The antibody covered a largely helical face of the ECF RNA polymerase sigma factor SigM from Mycobacteriales. Its heavy chain lay over an acidic stretch and neighbouring loops, while its light chain rested on a mix of polar and hydrophobic side chains.

Target sequence: MTSFPRSDADLLTAHVGGDRDAFAELISRHHRRLYRLARATTRSAEDADDALQDALLAAHRGAPSFRNDAAVGSWLHRIVVNACLDRVRRTRPTEPASDEEFGSIGDCTGQVDTAIVVRRALMRLPIEQRAAVLAVDMQGYSVADAAALLGVAEGTIKSRCARARARLAVLLAP

Starting Fv: VH: QVQLLESGAELARPGASVKLSCKASGYPATRYRIQWVRQRPGQGLEWIGAINLSSGTARYSQKFKGKATLTADTSSSTASMQLSSLASEDSAVYYCARVRSGSNYWGQGTSVTVSS VL: DIQMTQSPSSLSASLGGKVTITCKANQDSFSFIAWYQHKPGKGPRLLIYYYWSLKSGISSRFSGSGSGRDYSFSISNLEPEDAATYYCLQSIFRIVTFGGGTKLEIK

Predicted structure:
């Protein structure tokens, strides 16, 4: 081996500089978690696919505007979650969420039933609470980072997560 | 299990129209986007268009605008394709499919034969 | 207009061997490339999506890679069941474009 793997920031910089392989490599590292985020945020697999595609195209075209003052992963998360929220907010709340196969990308079959139950509970949360708990509890962001990512105060993230966790505890109780 | 059940084989004369159907089953079929694809004998796959079962919104390949008309019946989870002004080059196997990241489901195909 | 140029149009290979099929996009695909296997009398089967991701339940003998607008698909340790026609597919802006296909024969 003559070199170390490039960092996410190096890949994004290389992409801006015209390296046609860099963006694909960056996305290969993040695709599974971004897809899981989209599936947990949106109401159907078609909506998740559309939102993820729209987000990845936006990231590809918007990479020159990235200022390197945040982690690339959180920047990608923000673009994906915003694309998902835009679609969910345009969809009337009376449409039922789909329960179709969740987590088929990269997940083992032994996790499918648990994932379906958790997904159903997530779909019953108000969208702002769902976005907060997905950022903190699923993706592992600090409250401060989730607040920056979602464009709200830290206290708002804390209260949304608390309400989401309380609701999920009830919905997931045996 | 997700299934796409296509209508039966069609025999038509030149200039006629046929209507093919594709019933989606399995939960939650009403949210599917159904793709239509054809394969002429000895040729590759050609995308015709797609329709969203819940909204009825359709998109078409430029080649098939005016040839194909896609409709949806959300209550029965059925997509339909009408092929108009049939000619010998429309003889093909027609597939309906659900194609998306990480997952796909295809019908068995419907044979359409146009003969005088 | 979006086009996918797939090559070769046909291949012959021996059991246990390896083959590679390529597709070139005429526009940026943004990595939204999939690879399908199609056998007579059956619907196409998804093998690879997002140019490199192996579909769950598909053998690791299948692999995909990409560089720029050029995408590659490989089958290693060829088996008799691998005889089929293979297609690349691009799905972007909710429009689907297929490559011309590659017919693989196993000797």
């Amino acid at each position: 081996m003559t070199s170390f793997p490039r960092s996410d920031a190096d890949l994004l910089t290389a992409h801006v500089g015209g390296d046609r392989d860099a963006f694909a490599e960056l996305i290969s590292r993040h695709h599974r978690r971004l897809y899981r985020l989209a599936r947990a945020t949106t109401r159907s697999a078609e909506d998740a696919d559309d939102a993820l595609q729209d987000a990845l195209l936006a990231a590809h075209r918007g990479a020159p505007s990235f200022r390197n003052d945040a982690a690339v992963g959180s920047w990608l998360h923000r673009i994906v979650v915003n694309a998902c929220l835009d679609r969910v907010r345009r969809t009337r709340p009376t449409e039922p969420a789909s329960d179709e196969e969740f987590g088929s990308i990269g997940d083992c079959t032994g996790q499918v039933d648990t994932a379906i139950v958790v997904r159903r509970a997530l779909m019953r949360l108000p969208i702002e609470q769902r976005a907060a708990v997905l950022a903190v509890d699923m993706q592992g962001y600090s409250v401060a980072d989730a607040a920056a990512l979602l464009g709200v105060a830290e206290g708002t993230i804390k209260s949304r997560c608390a309400r989401a966790r309380a609701r999920l505890a009830v919905l997931l109780a045996p | 299990q997700v299934q796409l059940l296509e209508s039966g084989a069609e025999l038509a004369r030149p200039g006629a129209s046929v209507k093919l159907s594709c019933k989606a089953s399995g939960y939650p079929a009403t949210r599917y986007r159904i793709q239509w694809v054809r394969q002429r004998p000895g040729q590759g796959l050609e995308w015709i268009g797609a329709i969203n079962l819940s909204s009825g919104t359709a998109r078409y390949s430029q080649k098939f605008k005016g040839k194909a008309t896609l409709t949806a019946d959300t209550s029965s989870s059925t997509a339909s394709m009408q092929l108009s002004s049939l000619a010998s080059e429309d003889s093909a196997v027609y597939y309906c499919a659900r194609v998306r990241s990480g997952s796909n489901y295809w019908g068995q195909g419907t044979s359409v034969t146009v003969s005088s | 207009d979006i086009q996918m140029t797939q090559s070769p149009s046909s291949l012959s290979a021996s059991l246990g061997g390896k083959v590679t099929i390529t597709c070139k996009a005429n526009q940026d695909s943004f990595s939204f490339i999939a690879w399908y296997q199609h056998k007579p009398g059956k619907g196409p089967r998804l093998l690879i999506y997002y140019y490199w991701s192996l579909k769950s339940g598909i053998s690791s003998r299948f692999s995909g890679s990409g560089s720029g607008r050029d995408y590659s698909f490989s089958i290693s340790n060829l088996e008799p069941e691998d005889a089929a026609t293979y297609y690349c597919l691009q799905s972007i802006f909710r429009i689907v474009t297929f490559g011309g296909g590659t017919k693989l024969e196993i000797k």

Nothing here was measured: the structures were modelled, and every effect rests on a computed assessment of the interface. Antibody residues carry H: or L: and are numbered sequentially along each chain; unprefixed residues are SigM's.

## Round 1

The H:Y27T/H:Y32H/H:S101K swaps sharply reduced predicted affinity, so the starting design remained the incumbent. The CDR-H1 tyrosines had only grazed the target, and the backbone of H:S101 in CDR-H3 had hydrogen-bonded to D49. The variant could not be placed reliably, leaving the cause unknown.

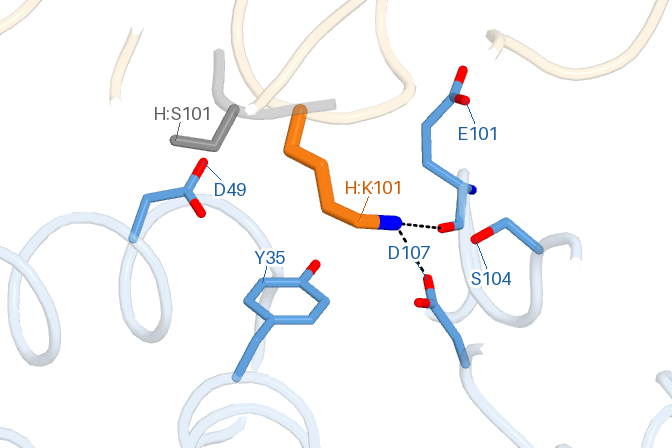
H:S101K near Y35 and D49, with the old side chain gray, the new one orange and target residues blue. These views use one predicted model apiece and draw its polar contacts as dashes; a bond that most other predictions lack is treated as absent in the text.

## Round 2

What L:I92S did to predicted binding was leave it about as it was. This CDR-L3 isoleucine had brushed Q53 and L57; serine brushed only Q53, in a shifted pose. The hydrophobic bulk apparently contributed little, and the incumbent stayed.

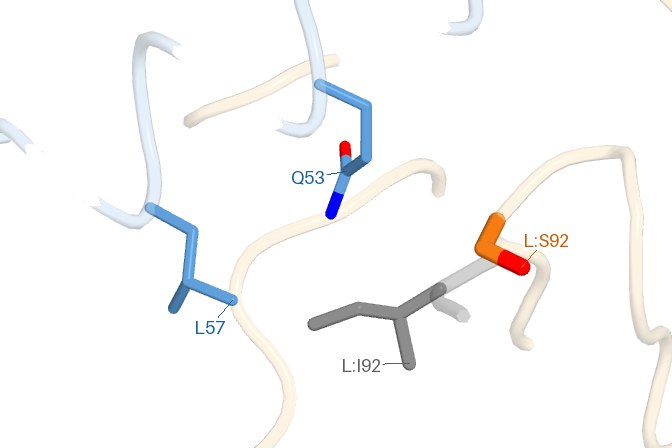
L:I92S beside Q53 and L57.

## Round 3

By the model's reckoning, L:R94G bound about as well as the incumbent, which was kept. The CDR-L3 arginine had formed salt bridges with D50 and D54, close to the like-charged R87. Glycine made no lasting contact, but the binder moved and L:F93 packed against Q53 and D54, perhaps compensating.

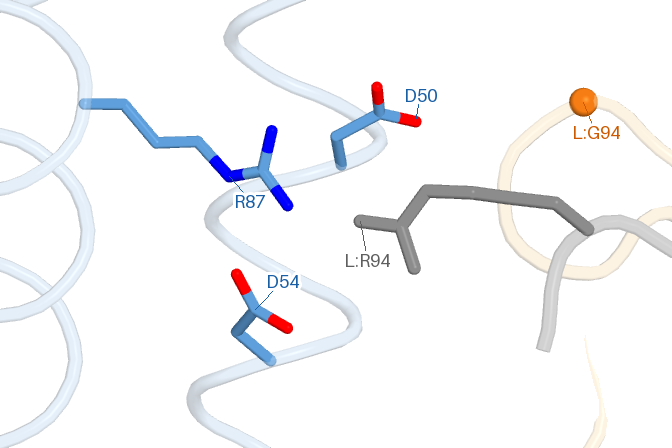
L:R94G with D50, D54 and R87.

## Round 4

H:R98S/H:R100F/H:S101A pushed predicted binding downward and was dropped. CDR-H3 lost the salt bridges from H:R98 to E46 and E100 and from H:R100 to D49, along with hydrogen bonds to Y35 and D49. The phenylalanine settled against E46 in a shifted pose. Stripping so much polar pairing from an acidic patch plausibly hurt, though no swap could be singled out.

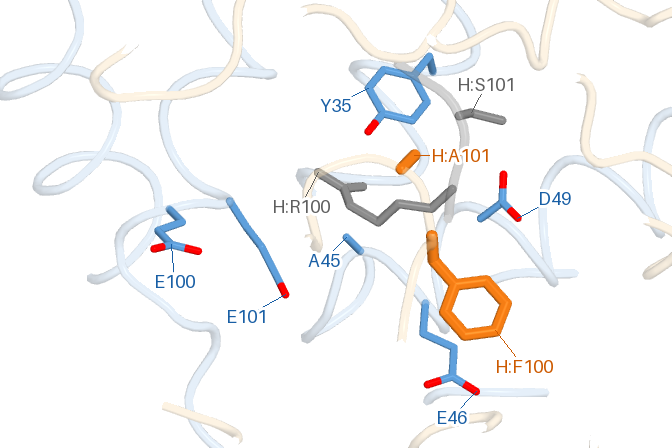
H:R100F/H:S101A among Y35, A45, E46 and D49.

## Round 5

L:R94N was flagged as probably looser than the incumbent and set aside. Asparagine gave up the salt bridges to D50 and D54 and only skimmed D50 and Q53. Since glycine had been tolerated, lost charge was an incomplete explanation; the compensating L:F93 packing did not appear here.

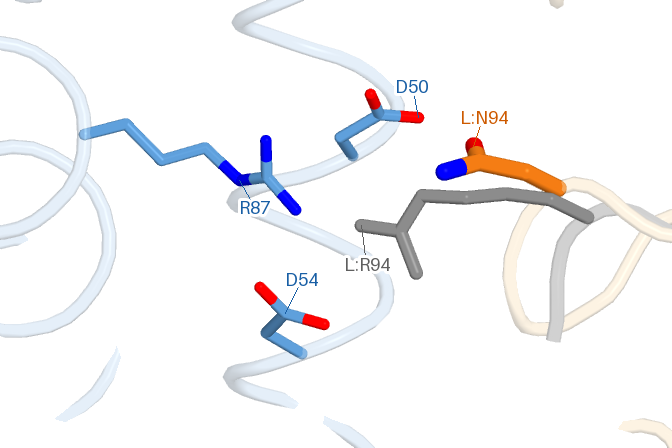
L:R94N near D50, D54 and R87.

## Round 6

The L:I92F swap reduced predicted affinity and was not kept. The ring packed against Q53, which isoleucine had merely brushed, but H:S101 lost its bond to D49, and the E46 salt bridge passed from H:R98 to H:R33. Extra bulk may have unsettled the heavy chain's contacts.

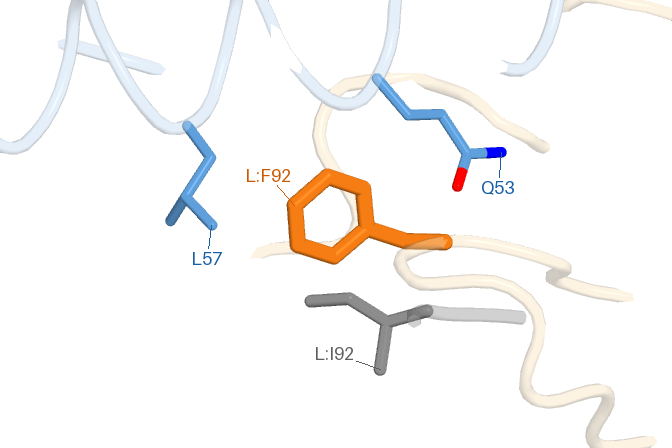
L:I92F beside Q53 and L57.

## Round 7

What H:R100M did to modelled binding was strengthen it, making this the incumbent. The arginine had bonded to Y35 and D49 and packed on A45, but sat near the positive R39. Methionine hardly touched E46 and D50. As the binder resettled, H:Y32 packed against E46 and E101, and H:R33 took over the E46 salt bridge from H:R98. Relieved repulsion and better seating were the likely benefits.

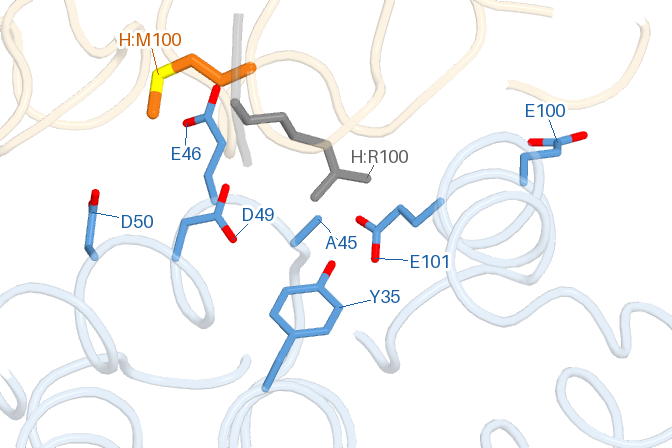
H:R100M with Y35, A45, E46, D49 and D50.

## Round 8

By the model's reckoning, H:S101H was a weaker binder than the incumbent, which stood. Serine now nestled against A45, hydrogen-bonding to its backbone and to D49. Histidine merely leaned on D49, so the lost bonds probably mattered in this setting.

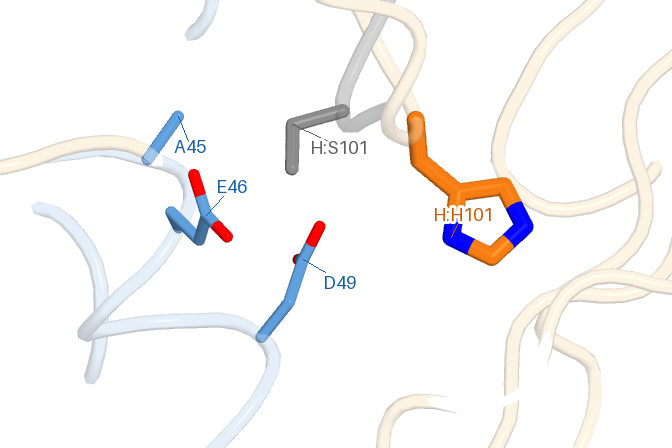
H:S101H beside A45, E46 and D49.

## Round 9

L:S56K moved predicted binding essentially nowhere and was left behind. This CDR-L2 serine had no persistent contact, and lysine only grazed V112, as might be expected at the rim of an interface.

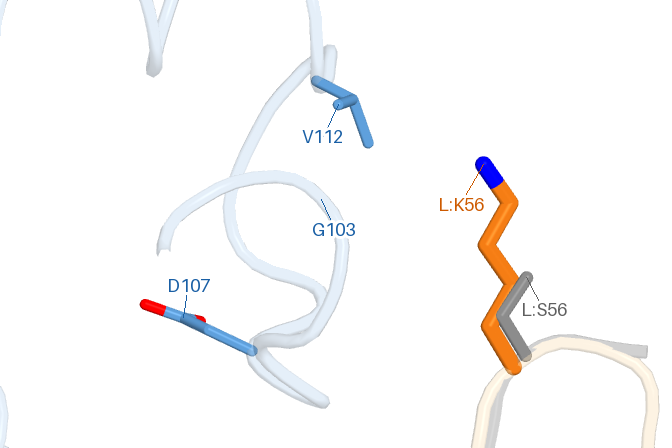
L:S56K near G103, D107 and V112.

## Round 10

H:S101H/H:G102D/L:W52D was flagged as probably tighter in the model and became the incumbent. In CDR-L2, aspartate replaced tryptophan's packing against R32 with a salt bridge. Histidine packed on A45 without serine's hydrogen bonds, and H:D102, like the glycine before it, made no stable contact. Histidine alone had fared worse, which pointed to one or both aspartates, or to the combination.

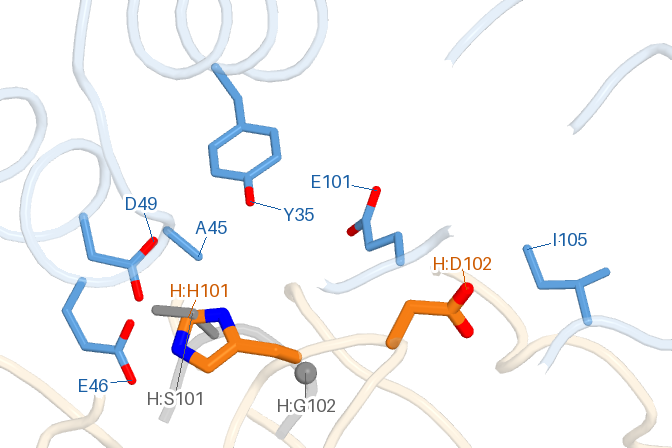
H:S101H/H:G102D near Y35, A45, E46 and D49.

## Round 11

The H:P28T swap was neutral for predicted affinity and was not adopted. The CDR-H1 proline had rested on S98; threonine skimmed E100, while H:R98 gained a salt bridge with E101. This target loop seemed to accept either arrangement.

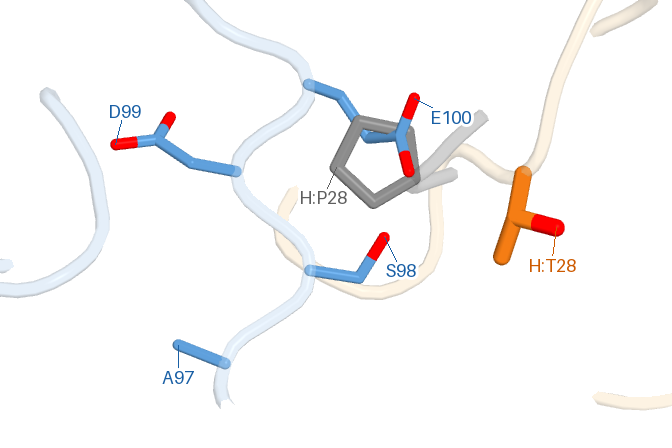
H:P28T along A97, S98, D99 and E100.

## Round 12

What H:Y105S/L:F32L/L:Y51F did to predicted binding was weaken it, so the incumbent held. L:F32 in CDR-L1 had spanned H31, D49, L52 and Q53, whereas leucine reached only Q53. L:F51 packed on S28 where tyrosine had brushed H31, and H:S105 lost a faint touch on E100. The shrunken L:F32 footprint was the likeliest cause, though it was not isolated.

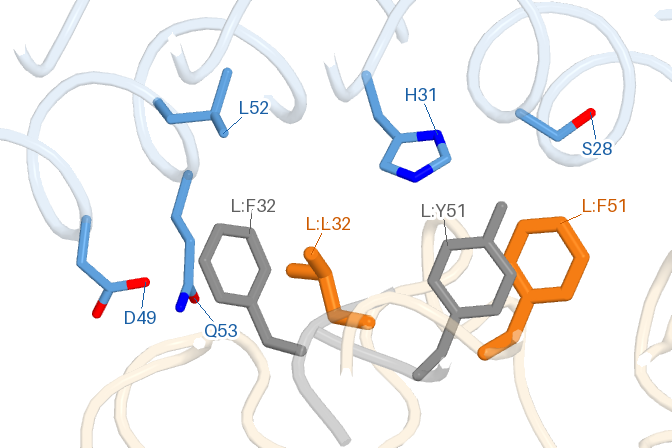
L:F32L/L:Y51F with S28, H31, D49, L52 and Q53.

## Round 13

By the model's reckoning, H:R98Y/L:D52N/L:I92V bound far more weakly and was discarded. Tyrosine forfeited the salt bridges to E46 and E100, asparagine lost the one to R32, and valine drew back from Q53. The pose also moved. Removing complementary charges from both chains probably accounted for much of the drop.

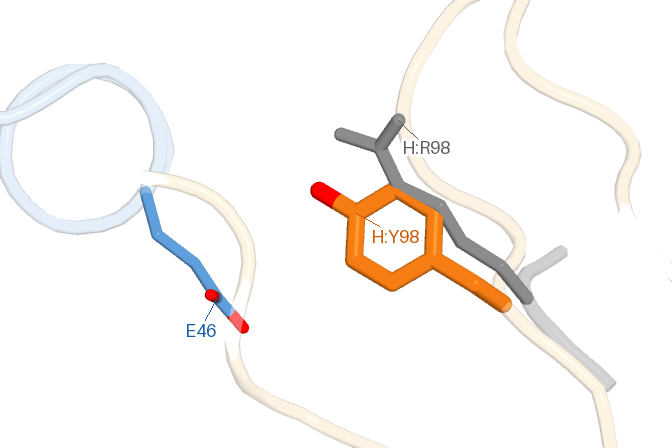
H:R98Y near E46, with the old binder laid onto the new pose.

## Round 14

H:R33S pushed predicted binding steeply downward, leaving the incumbent in place. This CDR-H1 arginine had packed on E46 and formed a salt bridge with D50. Serine hydrogen-bonded to E46 but no longer engaged D50, suggesting that the acidic patch needed a long, positive side chain here.

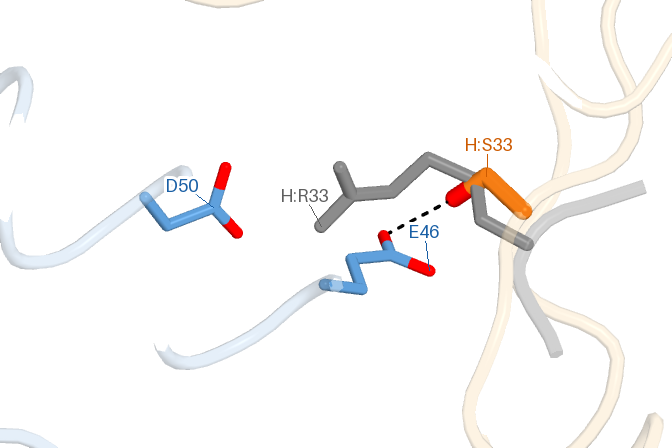
H:R33S with E46 and D50.

## Round 15

L:R94H was flagged as probably much looser in the model and was dropped. Histidine packed against D50 and Q53 and hydrogen-bonded to Q53 and D54, but the salt bridges vanished. The binder shifted, losing H:R33's packing on E46 and H:H101's on A45. Given glycine's neutrality, that displacement may have mattered more than the charge.

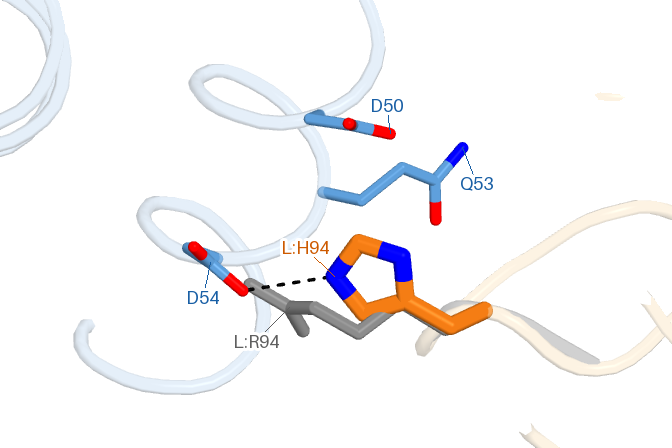
L:R94H with D50, Q53 and D54, the old binder laid onto the new pose.

## Round 16

The H:R31S/L:F32R/L:D52Y swaps greatly reduced predicted affinity and were not retained. H:R31 had packed against R43, S44 and A97 and bonded to the backbone of E95 and P96; serine only grazed E46. L:R32 paired with D49 but abandoned H31 and L52, and L:Y52 lost the R32 salt bridge. In the shifted pose, the new charge pair apparently could not offset these losses.

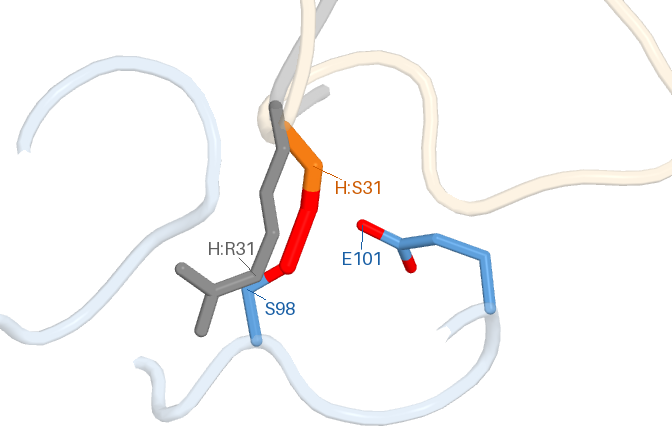
H:R31S near S98 and E101, with the old binder laid onto the new pose.

## Round 17

What L:S31Y did to predicted binding was strengthen it, and the swap was kept. The CDR-L1 serine had packed on H31; tyrosine covered S28 as well, its ring probably suiting the helix surface. Elsewhere, L:F30 packed against I27 and H:D102 formed a salt bridge with R39, although some heavy-chain contacts with the target's loops lapsed.

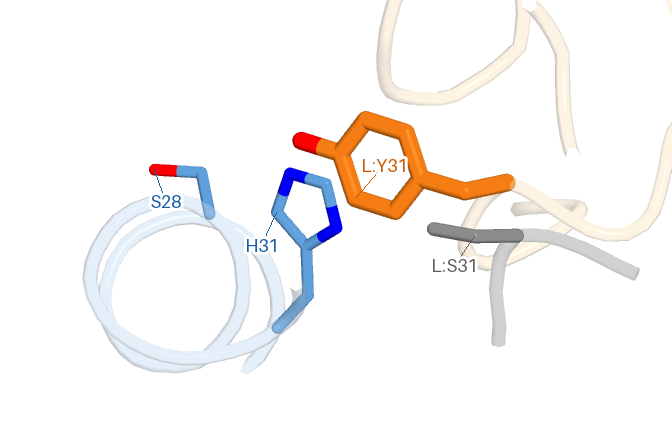
L:S31Y against S28 and H31.

## What SigM wants from a binder

The best design carried H:R100M/H:S101H/H:G102D/L:S31Y/L:W52D. It was predicted to bind far better than the start, with a confidently modelled interface.

Final Fv: VH: QVQLLESGAELARPGASVKLSCKASGYPATRYRIQWVRQRPGQGLEWIGAINLSSGTARYSQKFKGKATLTADTSSSTASMQLSSLASEDSAVYYCARVMHDSNYWGQGTSVTVSS VL: DIQMTQSPSSLSASLGGKVTITCKANQDSFYFIAWYQHKPGKGPRLLIYYYDSLKSGISSRFSGSGSGRDYSFSISNLEPEDAATYYCLQSIFRIVTFGGGTKLEIK

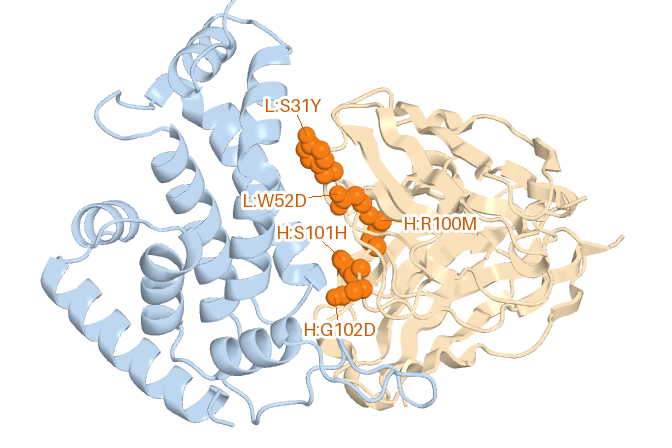
The final complex, with SigM pale blue, the binder pale orange and the side chains changed from the start as orange spheres.

The predictions favored charges matched to each patch. Arginine at H:33, facing E46 and D50, had the clearest support. Aspartates at L:52 and H:102 answered R32 and R39, although neither was tested alone, and neutral methionine outperformed arginine at H:100. Arginine at L:94 paired with D50 and D54; glycine could stand in, but asparagine and histidine fared worse.

They also favored aromatic cover over the helices: L:Y31 on S28 and H31, L:F32 across D49, L52 and Q53, and the unvaried L:F30 and L:F93 against L56 and L57, respectively. L:56 and H:28 tolerated the swaps tried.

The changes to avoid, on these predictions, were shortening H:R33 and putting phenylalanine at L:92. Replacing L:F32, L:D52 or H:R98 also looked risky, though the evidence came only from combined swaps. Histidine at H:101 succeeded only alongside the new aspartates, so it is best carried with them.